# Tuning a minibinder against a GDSL-type esterase/lipase

The starting design is a 63-residue minibinder that lays four strands against a GDSL-type esterase/lipase family protein from Flavobacteriaceae. All structures are modeled, and every effect on binding is a prediction drawn from them, not a measurement.

Starting design: MKVSEVAKKKGLTPVPDDEYVSEFDIGDYDVALSAYQDKDGNQYVLLSVDDEAQLLLLVSAGQ

Target: MKIYNSLFAFFLLISNLVIAQTNPNEDWANLKKYEAENKTVKPMKNATVLMGDSISEFWKATSPDFFKKYPLLDRGISGQTTSQILLRFDQDVIQLKPSTVVILAGINDIAENTGPITLEEIFANIKKMVEKANENKIKVVLCSVLPANNFYWNPKILPADKVIMLNKMLKATL

The predicted pose of the binder on its target:
Amino acid sequence: MKIYNSLFAFFLLISNLVIAQTNPNEDWANLKKYEAENKTVKPMKNATVLMGDSISEFWKATSPDFFKKYPLLDRGISGQTTSQILLRFDQDVIQLKPSTVVILAGINDIAENTGPITLEEIFANIKKMVEKANENKIKVVLCSVLPANNFYWNPKILPADKVIMLNKMLKATL
Amino acid sequence: MKVSEVAKKKGLTPVPDDEYVSEFDIGDYDVALSAYQDKDGNQYVLLSVDDEAQLLLLVSAGQ
Repeated sequence: MKIYNSLFAFFLLISNLVIAQTNPNEDWANLKKYEAENKTVKPMKNATVLMGDSISEFWKATSPDFFKKYPLLDRGISGQTTSQILLRFDQDVIQLKPSTVVILAGINDIAENTGPITLEEIFANIKKMVEKANENKIKVVLCSVLPANNFYWNPKILPADKVIMLNKMLKATL
Repeated sequence: MKVSEVAKKKGLTPVPDDEYVSEFDIGDYDVALSAYQDKDGNQYVLLSVDDEAQLLLLVSAGQ
């Protein structure tokens, strides 16, 4: 059951889209990726930021004409966990001063892309993003974490029940 | 291409649980993320705008 105020994209996630470890002594959350683009973003009163991982990143690539029709800013980074997304949230969302942020994240945490993490910690990271957005008068659209039965790059993880439980935690706090 | 045409062409059926659907508006556009599966157990996310498919994402391979 999902109670979202809704609108928004489409792609094929090939299982090889998981990004290998970044250098832990440099830019762990890849703040560099959007740094230059952020400086050229013109003020847009009704802009929507798409924040998250592979789905958010590849939407613009698959639907560039849609991004021309509406003031959308794609700030997705493939393979990122909520810990990484939270670290760049001020730079890639708050400082852009959008009217709305769409958050779709958590599957890469369950995959342990940046190491083991509890569902409670994933939830806490997402809650902090929501709180930061609310404090800055940015409307939040929080998307469900989508189903997965396995991760080819980390097959020891059994994700299905974790996705269900995380979604229950997210829905209870909306 | 419409979501129904993509689903038919690729042999996809919806995952039957609404818990995996996200739907929201961007301006006047209705955006949806929906879960699909094929006969081999592969799972997909389909992202659409006003029922036009824009992204079909393989999220889980079949056993």

The binder's F24 rests on target V102, V141 and C143, while its I26, Y29, V31, L47 and V49 cover an aromatic patch formed by target W59, F66 and Y70. Binder Q54 hydrogen-bonds to target W59, T62 and S63, and binder S22, Q43, S60 and A61 bond along the target loop from S144 to N150.

Mutations always refer to the binder. Each round modifies the current lead, initially the starting design.

## Round 1

Q: What does S22Q/G27W/L33I/L55V do?

A: It is predicted to weaken binding and is discarded. Binder S22 and L33 originally touch target C143, and the binder's G27 backbone bonds to target Y70. The variant cannot be placed reliably, so the cause is unclear.

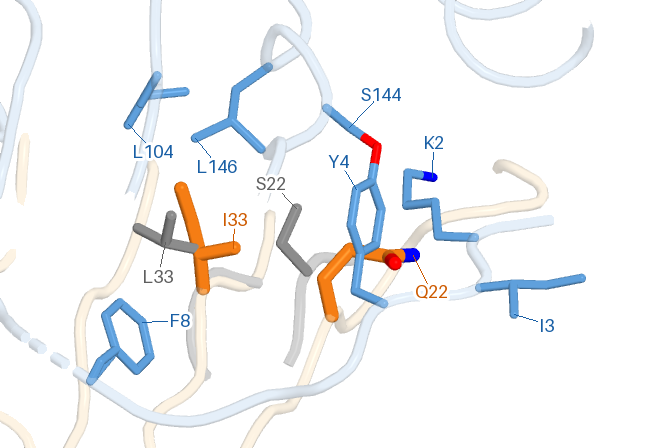
L33I and S22Q overlaid on the earlier pose near target L104, S144 and L146, with old side chains gray, new ones orange and target residues blue. These views use one predicted model apiece and draw its polar contacts as dashes; only those that persist from model to model count as bonds in the text.

## Round 2

Q: How does S22E/E23R/Q43L/L47M fare?

A: It comes out behind in the prediction. The mutations put at risk hydrogen bonds from binder S22 and Q43 to target S144 and N149, but without a dependable pose none can be singled out.

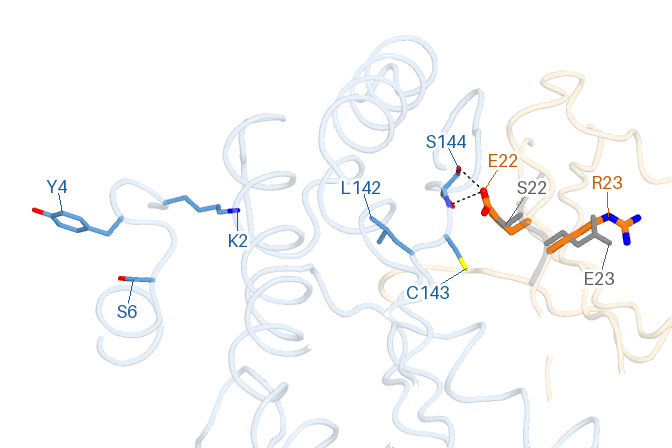
S22E and E23R near target L142, C143 and S144.

## Round 3

Q: What follows from F24L/Q54S?

A: The pair is predicted to be strongly deleterious, and the starting design stays. No trustworthy pose emerges. Shrinking both side chains may sacrifice packing around target V102 and hydrogen bonds to target W59 and S63.

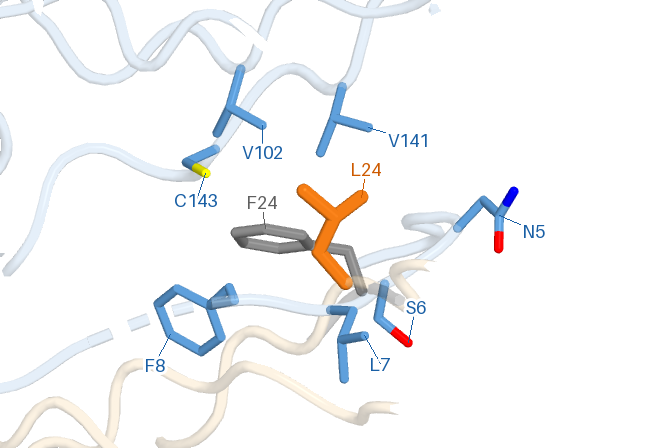
F24L overlaid on the earlier pose, with target V102, V141 and C143.

## Round 4

Q: What is the effect of Y29D/D30K/A61E?

A: It is predicted to strengthen binding and becomes the current lead. Binder Y29 only packs against target F66. In a shifted pose, its replacement keeps that contact, forms a salt bridge with target K69 and hydrogen-bonds to target Y70, suggesting that a carboxylate suits this edge of the aromatic patch. Binder E61 adds contact with target Y152 and may share the credit, while binder K30 has no steady partner.

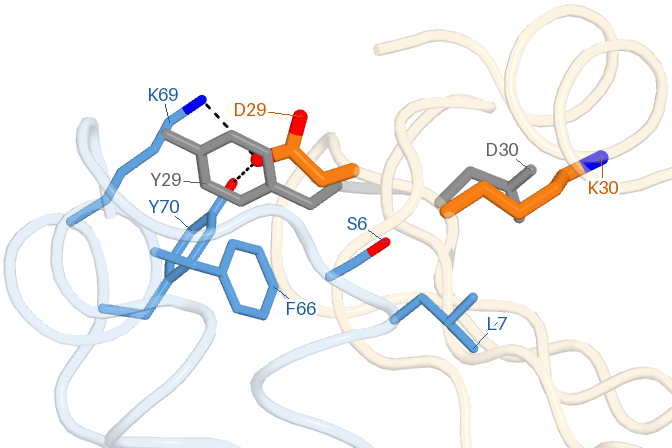
Y29D and D30K with target F66, K69 and Y70.

## Round 5

Q: How does L33D/E61D compare?

A: It is a much poorer predicted binder. In the current lead, binder L33 lies against target L104 and C143, where burying a charge would probably be costly. The variant has no reliable pose, and E61D may contribute too.

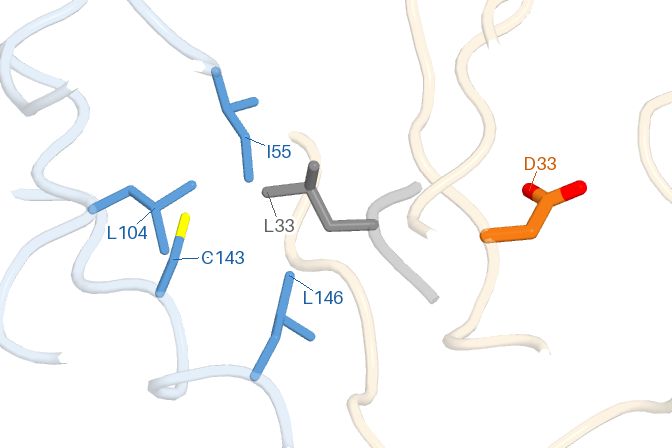
L33D overlaid on the earlier pose among target I55, L104, C143 and L146.

## Round 6

Q: What happens with F24L/V49I?

A: Predicted binding weakens, so neither is kept. Binder L24 still reaches target V102 and V141 but loses target W59 and C143, whereas binder I49 retains target F66. Leucine seems too small to replace the ring, though it is not tested alone.

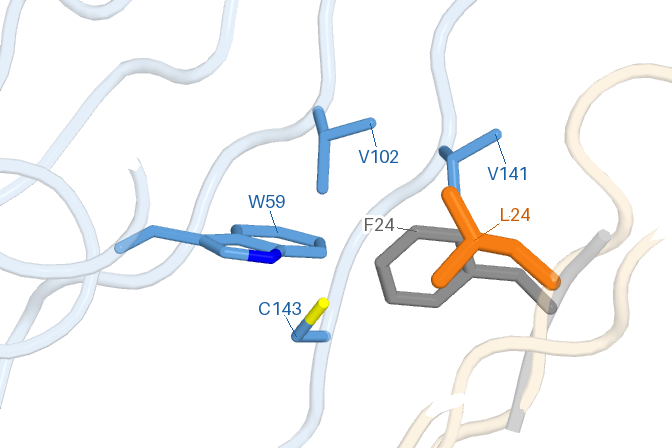
F24L with target W59, V102, V141 and C143.

## Round 7

Q: Where does I26L/Q54M land?

A: It falls behind the current lead in the prediction. Binder L26 keeps its predecessor's contacts and adds target T48, but binder M54 gives up the hydrogen bonds to target T62 and S63. The binder's D28 also loses its backbone bond to target Y70, so either mutation could be responsible.

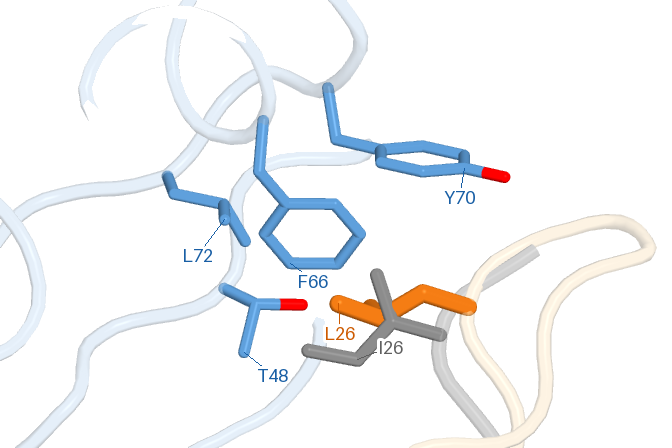
I26L with target T48, F66, Y70 and L72.

## Round 8

Q: What does D29Y/V31I do?

A: It is predicted to be deleterious and is dropped. Restoring tyrosine removes the salt bridge to target K69 and the hydrogen bond to target Y70. Binder I31 keeps target W59 and F66, making D29Y the likelier cause.

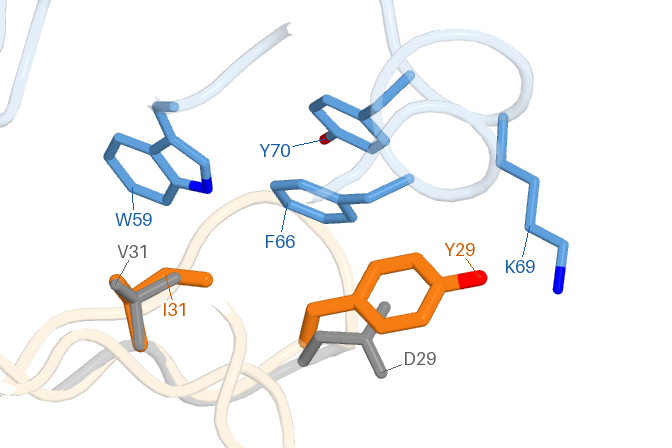
D29Y and V31I with target W59, F66, K69 and Y70.

## Round 9

Q: How does K10Y/I26D/Q43E fare?

A: It comes out far behind in the prediction. Binder I26 normally nestles among target F66, Y70 and L72, a hydrophobic setting ill suited to aspartate. That explanation is tentative, since the mutations come together and yield no credible pose.

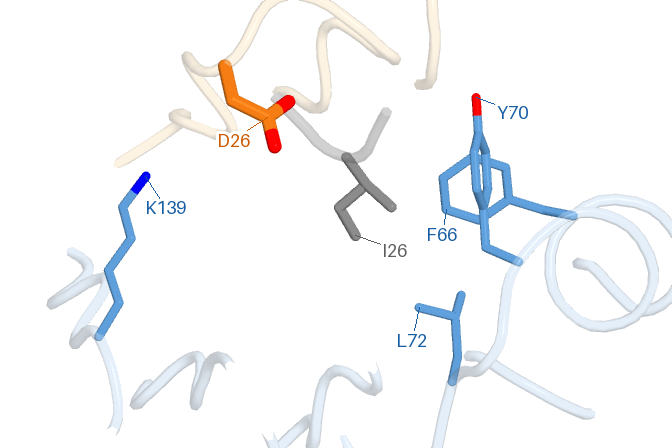
I26D overlaid on the earlier pose near target F66, Y70, L72 and K139.

## Round 10

Q: What comes of V15A/D28Y/L33I/L55K?

A: The result is a poorer predicted binder. The pose shifts, binder I33 trades target L104 and C143 for target W59, and binder Y28 loses the backbone bond to target Y70. Binder K55 no longer reaches target I55, perhaps because a charged side chain fits that nonpolar surface badly.

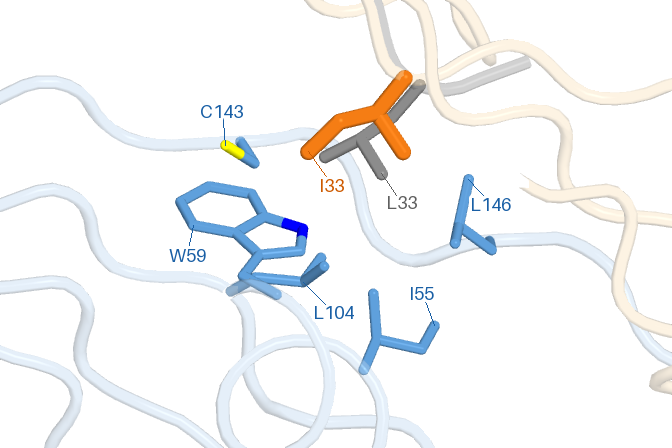
L33I with target I55, W59, L104, C143 and L146.

## Round 11

Q: What is the effect of Q54A/L55I?

A: The pair is predicted to be beneficial and joins the current lead. Binder I55 keeps target I55 and T62 and adds target F58 and W59, so its branching may fit this helical surface better. Binder A54 loses the hydrogen bond to target S63 but preserves the backbone bond to target T62, suggesting that glutamine is dispensable in this setting.

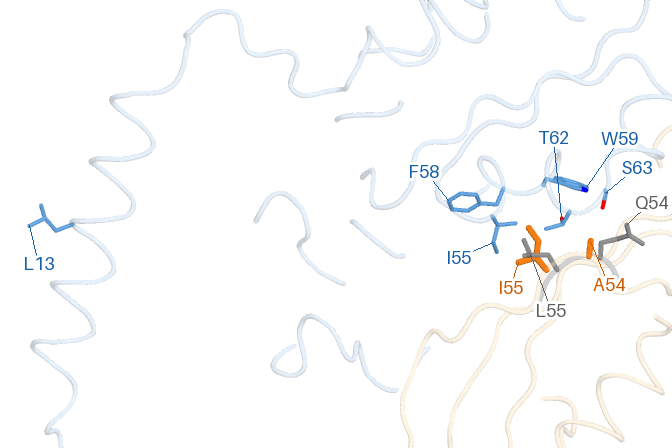
L55I and Q54A with target I55, F58, W59, T62 and S63.

## Round 12

Q: How does E19A/F24Y/I55A/S60A compare?

A: It is predicted to weaken binding greatly. In a shifted pose, binder A55 retains only target T62, binder A60 loses the bonds to the backbone of target N149 and N150, and binder Y24 loses target C143. These separate losses probably add up.

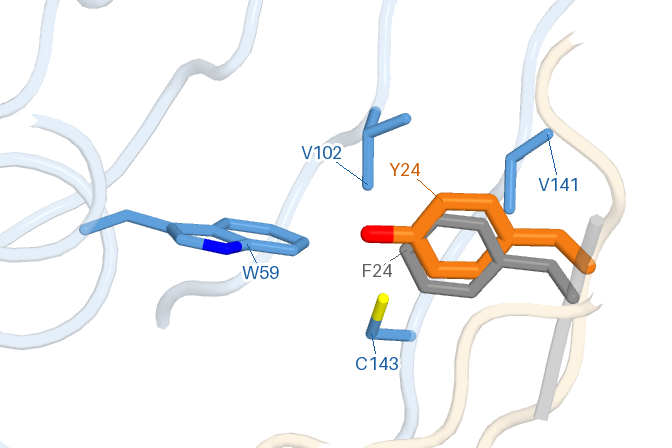
F24Y with target W59, V102, V141 and C143.

## Round 13

Q: What happens with Y20F/D29Y/A54D/I55L?

A: The prediction puts it far behind the current lead. Binder Y29 replaces the salt bridge to target K69 with a hydrogen bond, binder L55 loses target I55 and T62, and binder F20 loses target I164. New bonds from binder D54 to target W59 and S63 apparently cannot compensate.

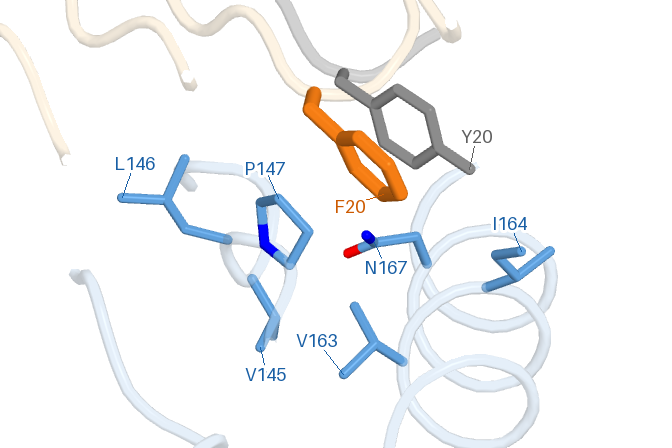
Y20F near target P147, V163 and I164.

## Round 14

Q: Where does S4E/D18K/Q37E/Q43L land?

A: It comes out ahead in the prediction and becomes the current lead. Binder L43 exchanges hydrogen bonds to target N149 for packing against target P147 and A148, a nonpolar stretch that plausibly suits leucine. The other mutated residues make little or no contact, although their charges could matter. Q43L also appears in the rejected set of round 2, so a group's outcome is no verdict on each member.

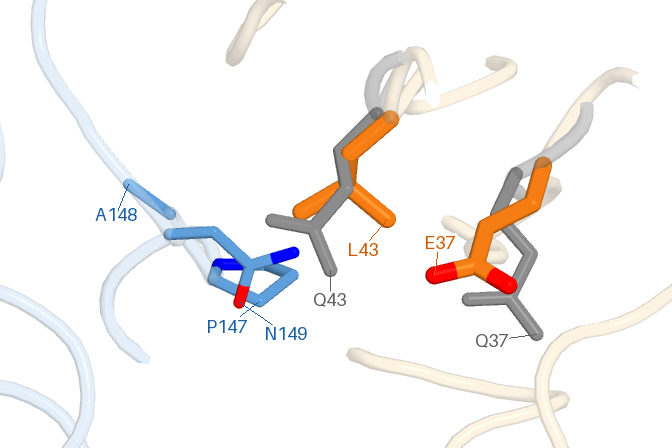
Q43L and Q37E with target P147, A148 and N149.

## Round 15

Q: What does S22N/Y44W/L47F/Q63W do?

A: It is predicted to be strongly deleterious. Binder W63 gains contacts with target S54, I55 and I107, but the pose shifts, separating binder L33 from target L104 and binder D29 from target F66. The added bulk may pull the sheet out of position.

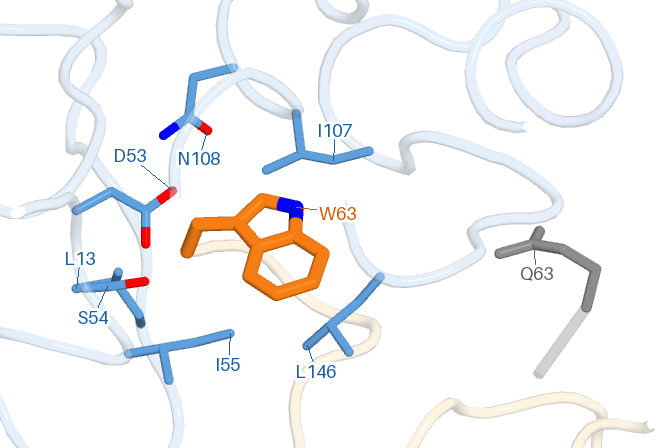
Q63W near target S54, I55 and I107, with the old binder overlaid on the new pose.

## Round 16

Q: What follows from A35S/Q63R?

A: It is predicted to be about neutral, and the current lead stays. Binder position 35 only grazes target P147 with either side chain, and binder R63 loses just a faint contact with target N150. Neither appears to carry much of the interface.

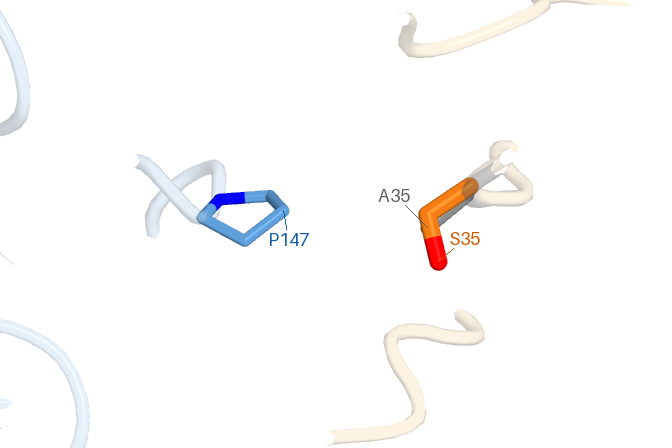
A35S beside target P147.

## Round 17

Q: How does V21I/V45A/I55Y fare?

A: It makes a poorer predicted binder. Binder A45 gives up close packing against target L146 and P147. Binder Y55 gains a bond to the backbone of target I55 but loses target F58, and the pose shifts. A gap at one site and extra bulk at the other may both contribute.

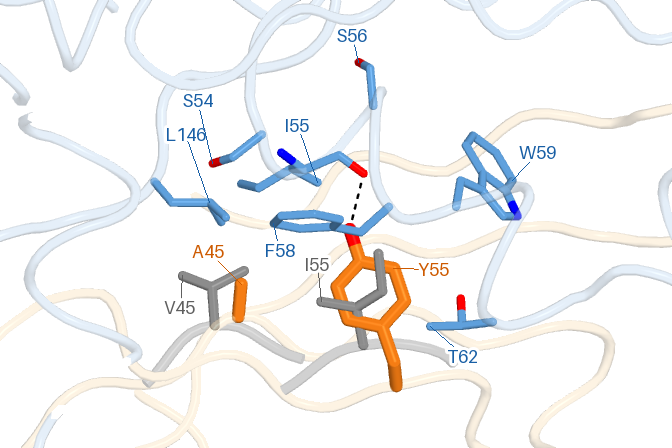
I55Y and V45A with target I55, F58, W59, T62 and L146.

## Round 18

Q: What comes of Y20L/V31I?

A: Binding is predicted to strengthen, and both mutations are carried forward. Binder I31 touches target W59 and F66 as valine does, while binder position 20 has no steady partner before or after. Binder I55 regains target W59, lost in round 14. Slightly fuller packing is plausible, but the contacts explain little here.

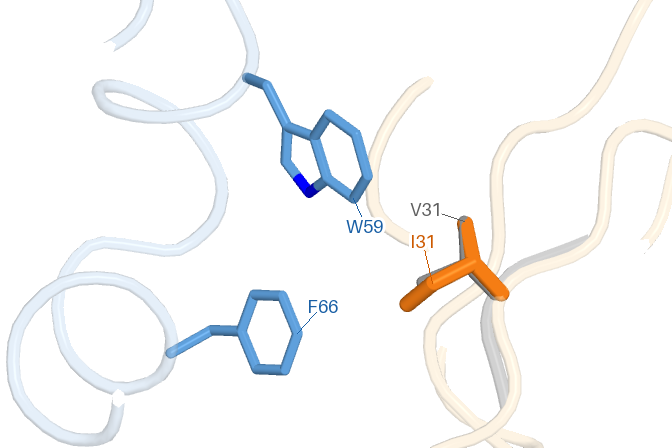
V31I with target W59 and F66.

## Round 19

Q: What is the effect of L33F/L43I/S60E?

A: It is a far poorer predicted binder and is discarded. Phenylalanine might crowd target I55 and L104, and glutamate could disrupt the serine's bonds to the backbone of target N149 and N150. With no dependable pose, both ideas remain conjecture.

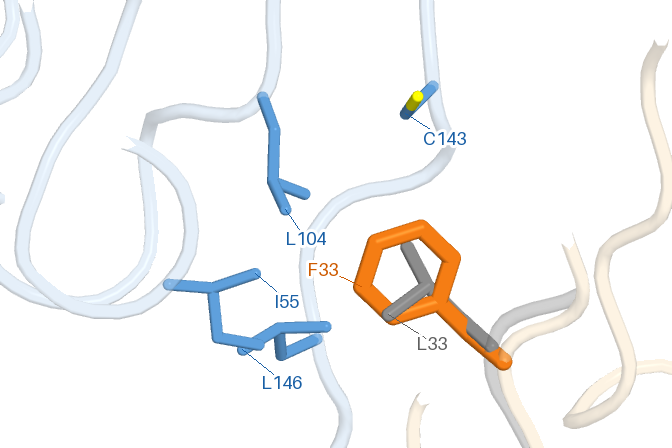
L33F overlaid on the earlier pose among target I55, L104, C143 and L146.

## The resulting design

The best design is that of round 18, which accumulates the mutations of rounds 4, 11, 14 and 18. It is a far better predicted binder than the start, with a confidently modeled interface.

Final design: MKVEEVAKKKGLTPVPDKELVSEFDIGDDKIALSAYEDKDGNLYVLLSVDDEAAILLLVSEGQ

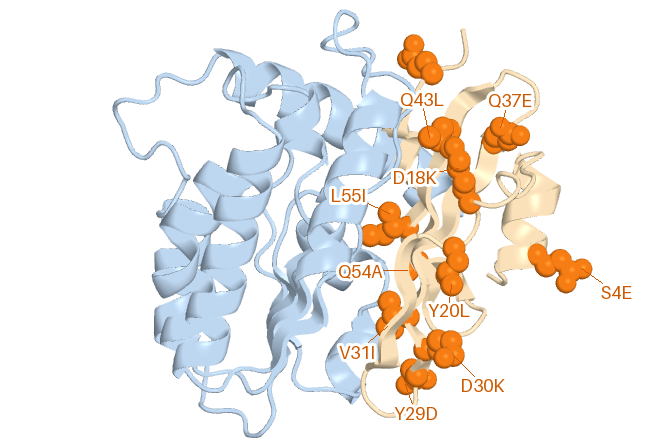
The final complex, with the target pale blue, the binder pale orange and side chains that differ from the start as orange spheres.

## What this target wants from a binder

The predictions favor a closely fitted hydrophobic face. Binder F24 spans target W59, V102, V141 and C143, while binder I26, I31, L47 and V49 cover the aromatic patch. Medium-sized aliphatic side chains complete the face: binder L33 against target I55 and L104, binder I55 against the target helix around F58, and binder L43 and V45 along target L146 to A148.

At the edges, they favor specific polar groups: aspartate at binder position 29 for target K69 and Y70, and serines at binder positions 22 and 60 for the target's loop backbone. Binder A54 suffices for a backbone bond to target T62, and binder E61 reaches target N150 and Y152.

They disfavor designs that put charge at binder positions 26, 33 or 55, replace the binder's F24 or L33, return its D29 to tyrosine, trim its positions 45, 55 or 60 to alanine, or add several bulky aromatics at once. Because every round combines mutations, each of these single-position preferences is an inference.